# Shaping a minibinder for a DUF86 domain-containing protein

A histidine sits in a loop of this DUF86 domain-containing protein from Mycobacteriales, between helices that mix greasy and charged side chains. That surface is the target of an 85-residue minibinder, which meets it mainly through helices 1 and 3. Every complex here is a computed model, and every binding outcome is predicted rather than measured.

Target sequence: MMTIDAGRRASSYKPATLDKFLAAPIIQDAVCMRLQEMGENLSKIRRNFPDYFQRVHSGSWNKLIGLRNIISHGYGEVDMEIVWEILEEHLDALITELEKLVAD

Starting binder: SYVELIMKIIHGVKPMMLDVAQTFKELGDPNAKKIESIVKEAFKVQNRELAILDEGGKDIEALAKVQKERREVNSRFLNAVLNPN

Co-folded model of the target and the binder:
Amino acid sequence: MMTIDAGRRASSYKPATLDKFLAAPIIQDAVCMRLQEMGENLSKIRRNFPDYFQRVHSGSWNKLIGLRNIISHGYGEVDMEIVWEILEEHLDALITELEKLVAD
Amino acid sequence: SYVELIMKIIHGVKPMMLDVAQTFKELGDPNAKKIESIVKEAFKVQNRELAILDEGGKDIEALAKVQKERREVNSRFLNAVLNPN
């Protein structure tokens, strides 16, 4: 629940273009904070519900673990072009996948 | 400066890619070898860019070419991690 909400907020902050994103440090900070919240919540789910982790489609969880690792390492020295590609090409599909997992 | 910013970004991305590649290997993910191969290619591109930047970034054409290569390999890395087949 909180992971999906953080992802939706990050997606909602997305400006129309990369150039606008690179010029907007307040938006960059807001997106990074929400993605960091996603990563922390995903780590908590993995630690606290290992049986659920084993039952869920393993490819879906590995994507989420990968996202968490990308976000966690980007905390202090984030390549904003990488963050932009996550927003533009990947985040909505990951949120949709999370929504399906919660519905089950 | 621009040069210092880009060098900091590259030095931050390298350990992130290593951690992701190692994590997928430990998980036994079928894409682990693909990710490892992409990370090795990414390091070659990153090292070429660092060499140009270490000399002051004066070869603007070489820098632009290698930065395009870095964006392309970053995209392949993200697809392999976040959109595996």

Each round makes one change to the baseline, the best binder so far, and only improvements are carried forward.

## Helix 1 and the target's loop

Will the target be bound less tightly after K8R? Yes, far less tightly, by prediction. Binder K8 only grazes target E77, yet with arginine the binder cannot be placed with confidence. Both side chains are positive, and so faint a contact does not explain the drop.

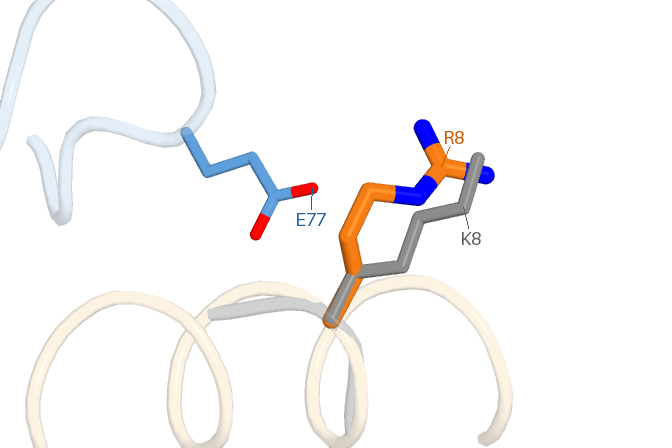
K8R laid onto the baseline's pose, with the old side chain in gray, the new one in orange and target E77 in blue. Only one of the repeated predictions is pictured each time, with dashes for its possible hydrogen bonds; a bond that most other predictions lack is treated as absent in the text.

Does M16Q disrupt the binder's association with the target? Yes, predicted association is severely disrupted. Binder M16 rests against target I70 and H73, while the glutamine variant has no dependable binding position. A polar amide is probably a poor substitute for methionine beside a greasy isoleucine.

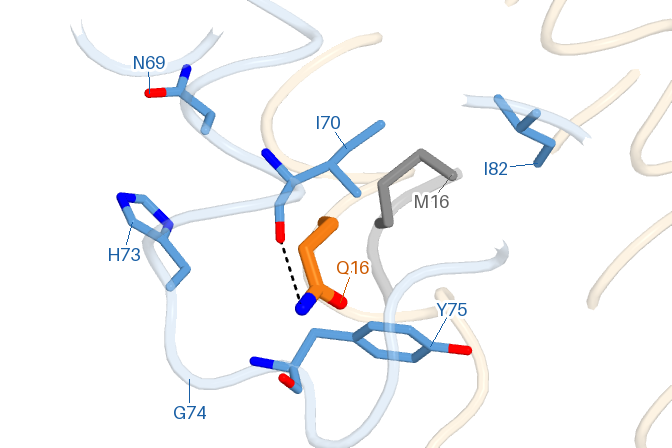
M16Q with target residues including I70, H73 and Y75.

True or false: the D19H variant binds less tightly than the baseline. True; it is expected to bind less tightly. Binder D19 lies against target H73 and hydrogen-bonds to it. A bulkier, usually neutral histidine may pair less well there, though the variant's placement is uncertain.

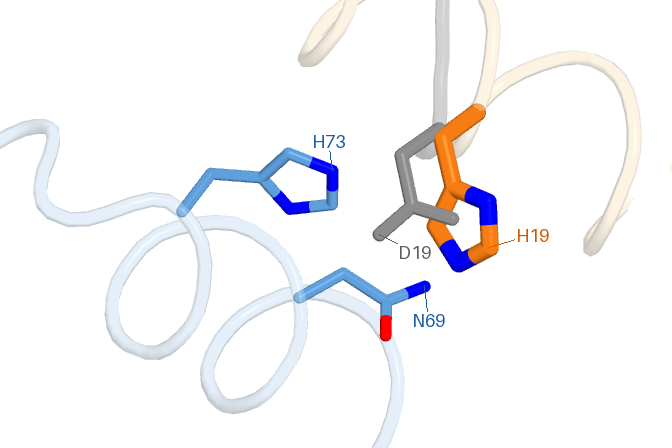
D19H beside target N69 and H73.

## Nonpolar side chains on helices 3 and 1

Does V81E help or hurt? It hurts predicted binding badly. Binder V81, on helix 3, sits against target G66, where the lack of a side chain allows a close approach. The variant yields no reliable complex, plausibly because glutamate brings length and charge into a tight space.

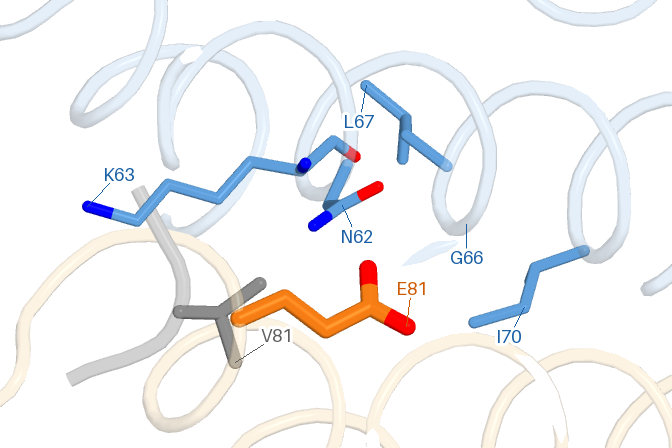
V81E with target residues including K63, G66 and L67.

Will M16H loosen the binder's hold? Yes, the modeled hold is much looser. Methionine's fit against target I70 and H73 again gives way to an uncertain arrangement. Histidine, like glutamine, is polar, which suggests that this helix 1 position needs a nonpolar side chain.

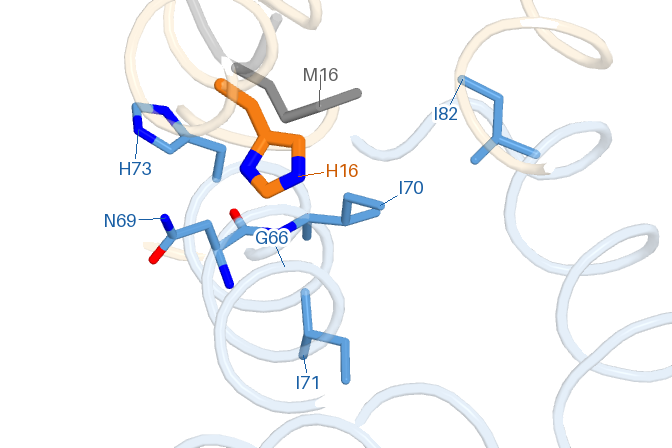
M16H laid onto the baseline's pose, near target N69, I70 and H73.

Does I9Q disrupt association? Yes, computed association weakens. Binder I9, on helix 1, leans on target D79 in the loop. Glutamine could in principle hydrogen-bond to that acid, but no trustworthy arrangement emerges. Isoleucine's shape may matter more here than a polar partner.

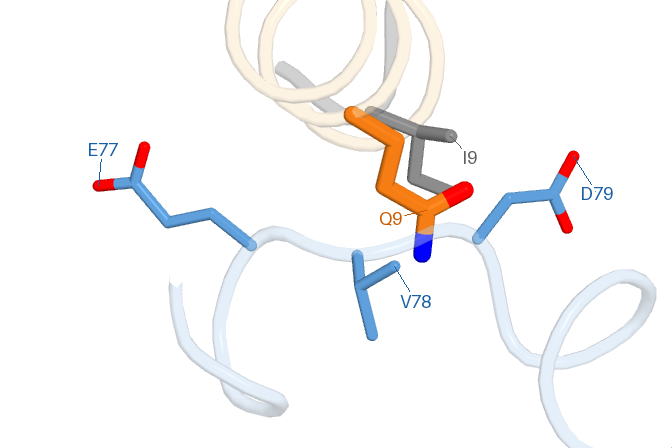
I9Q alongside target E77, V78 and D79.

## Helix 1 and its polar neighbors

True or false: the I6R variant binds less tightly than the baseline. False; it is predicted to bind far more tightly, and it becomes the baseline. Binder I6 has no lasting contact with the target, whereas arginine forms a salt bridge with target D79. Binder R70 switches its own salt bridge from target D79 to E81, and binder D19 lets go of target H73. Better charge pairing across this acidic patch likely outweighs that loss.

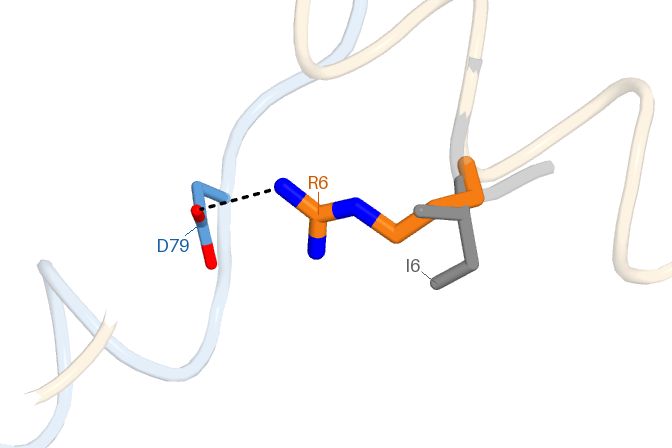
I6R next to target D79.

Does T23Q help or hurt? It hurts predicted binding. Binder T23 hydrogen-bonds to target N69, while the longer glutamine settles against target I65 instead. Threonine seems to have the reach for a bond that the new packing cannot replace.

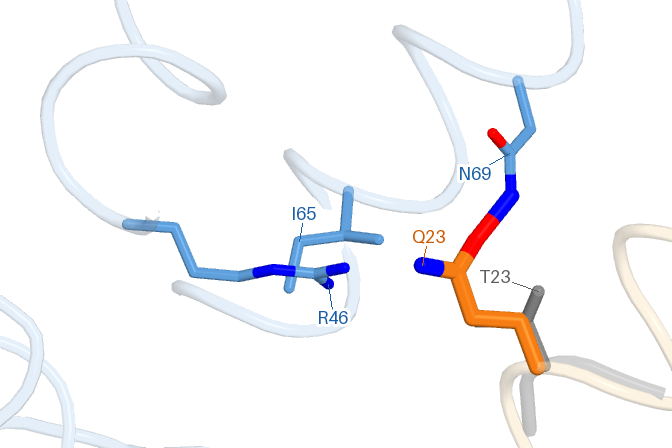
T23Q with target R46, I65 and N69.

## Helix 3 and the loop beyond it

Will the target be bound less tightly after L82F? No, about equally tightly in the models, so leucine stays. Binder L82 touches target L67, I70, H90 and L94. Phenylalanine gives up L94, adds target K63 and I86, and makes a backbone hydrogen bond to K63. Meanwhile, binder L78 loses target H90 and binder V81 loses target G66, so gains and losses may cancel.

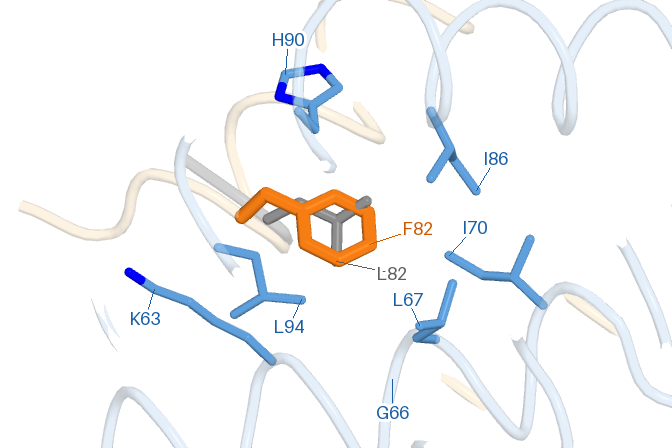
L82F among target residues including K63, L67, I86 and H90.

Does F77V disrupt association? Yes, a large loss is predicted. The ring of binder F77 lies against target I70, and with valine the binder finds no convincing position. The smaller side chain is still hydrophobic, but probably too short to fill that space.

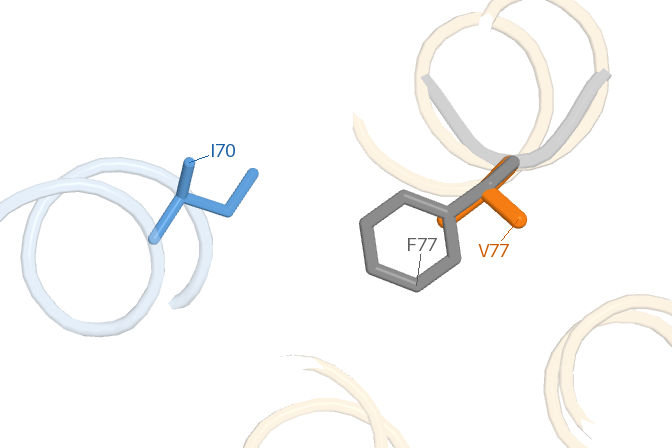
F77V beside target I70.

True or false: the N83G variant binds less tightly than the baseline. False; computed binding is tighter, and N83G joins I6R in the baseline. Binder N83, in the loop after helix 3, only brushes target H90, while glycine makes a backbone hydrogen bond to target K63. Binder L82 gains target K63 and I86 but loses L94, and binder P84 parts from K63. Glycine's flexibility may let the loop adopt a better-fitting shape.

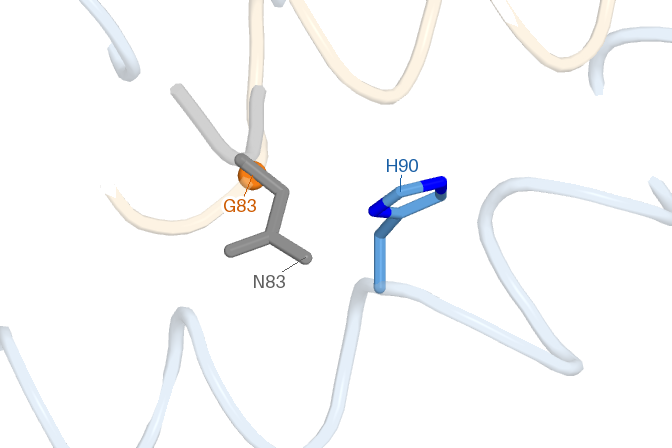
N83G near target H90.

## Around the target's loop and acidic patch

Does I9H help or hurt? It hurts expected affinity. Histidine keeps isoleucine's contact with target D79 and adds E77, while binder D19 regains target H73 and binder R70 regains target D79. However, binder L5, P15 and L78 lose target E77, Y75 and H90, respectively. As with glutamine, a polar replacement appears to fit less well than isoleucine, despite the added contacts.

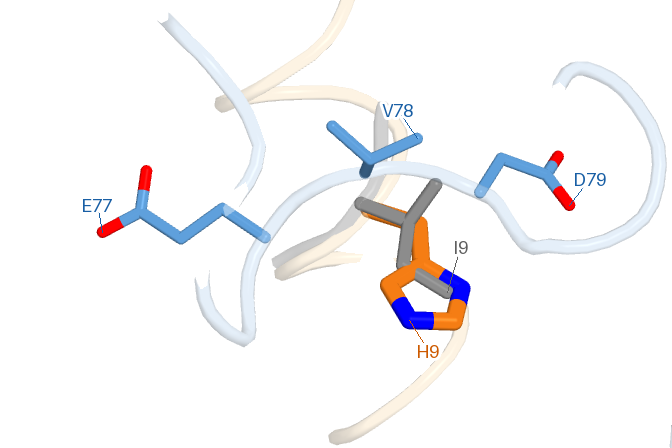
I9H with target E77, V78 and D79.

Will L5N weaken the binder's grip? No, the predicted grip is about the same, and the baseline stands. Binder L5, early in helix 1, touches target E77, while asparagine makes no consistent contact. That packing apparently contributes little.

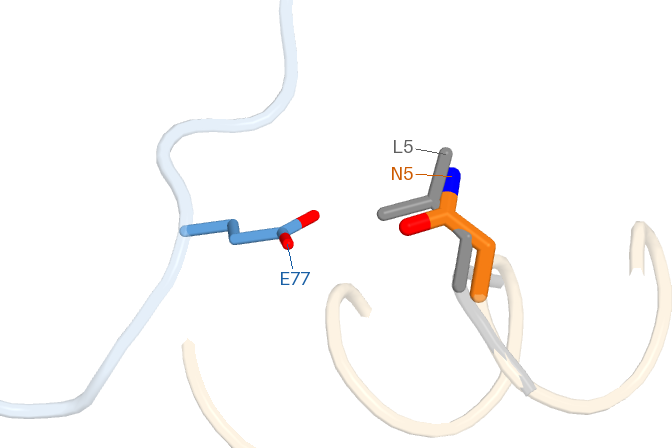
L5N near target E77.

Does M16V disrupt association? Yes, modeled association is weaker. Valine still meets target I70 and H73, while binder K8 gains contact with target E77 and binder D19 hydrogen-bonds to target N69. These contacts alone do not explain the decline. Valine may keep the greasy character that glutamine and histidine lack, yet fill the space less fully than methionine.

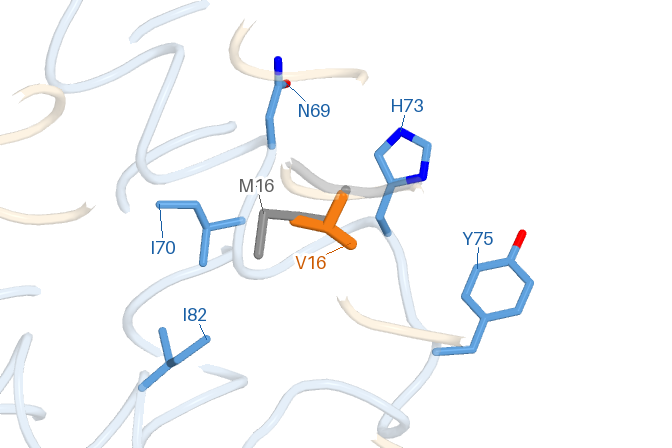
M16V with target residues including N69, I70 and H73.

True or false: the R71K variant binds less tightly than the baseline. False; predicted binding is roughly equal, and arginine stays. Binder R71, on helix 3, forms a salt bridge with target E81 that lysine does not maintain. Binder R70 also pairs with that glutamate, which may make the loss affordable.

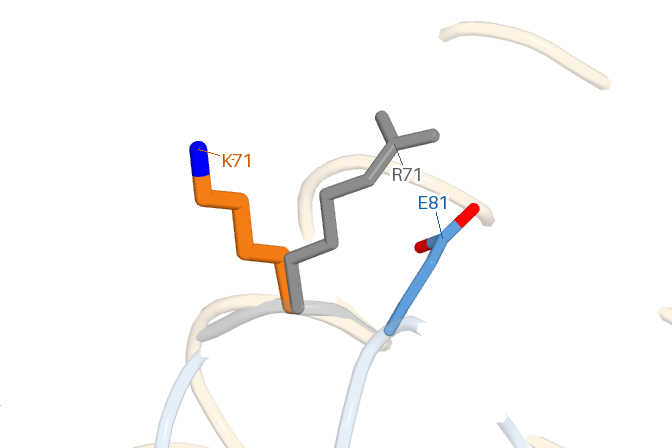
R71K near target E81.

Does L5V help or hurt? Neither, by prediction, so the change is not kept. The shorter valine loses leucine's contact with target E77, just as asparagine does. With both a polar and a nonpolar substitute tolerated, binder position 5 looks peripheral.

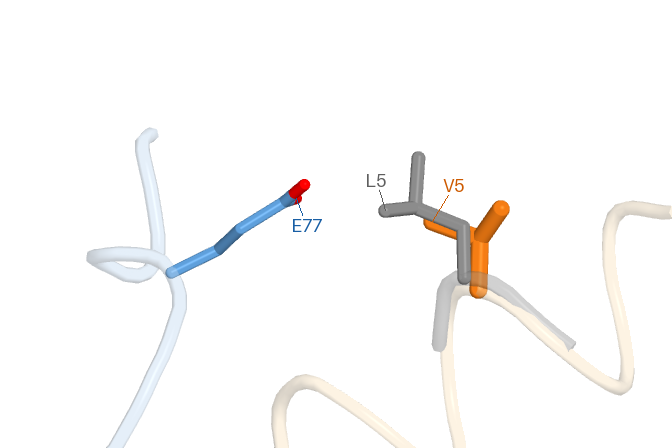
L5V near target E77.

## The interface as a whole

The best design in the series carries I6R and N83G. It is predicted to bind far better than the starting binder, and its interface is modeled with confidence.

Final binder: SYVELRMKIIHGVKPMMLDVAQTFKELGDPNAKKIESIVKEAFKVQNRELAILDEGGKDIEALAKVQKERREVNSRFLNAVLGPN

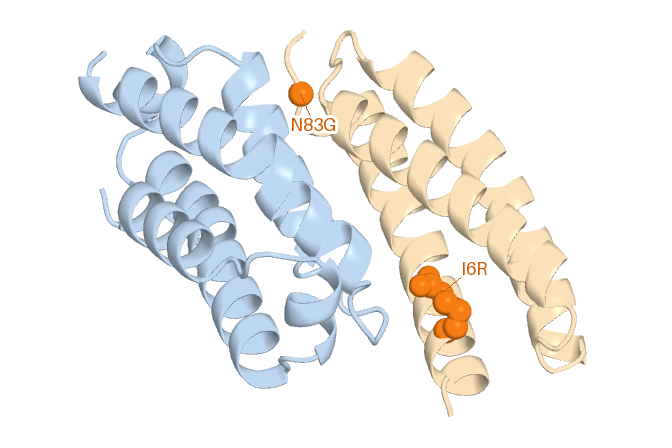
The final complex, with the target in pale blue, the binder in pale orange and the changes I6R and N83G as orange spheres.

The predictions favor a binder with substantial nonpolar side chains facing target I70: a long, flexible M16 and an aromatic F77. They also favor a compact, uncharged V81 against target G66, and isoleucine at binder position 9 beside the target's loop.

Around that core, they favor a positive R6 reaching target D79, a short, polar T23 bonding to target N69, and a flexible G83 whose backbone meets target K63. Binder positions 5, 71 and 82 tolerate the substitutes tried.

The binder changes to avoid, according to the models, are polar side chains at 9 and 16, shorter ones at 16 and 77, glutamate at 81 and glutamine at 23. Histidine at 19 and arginine at 8 are also disfavored, at least in the starting binder.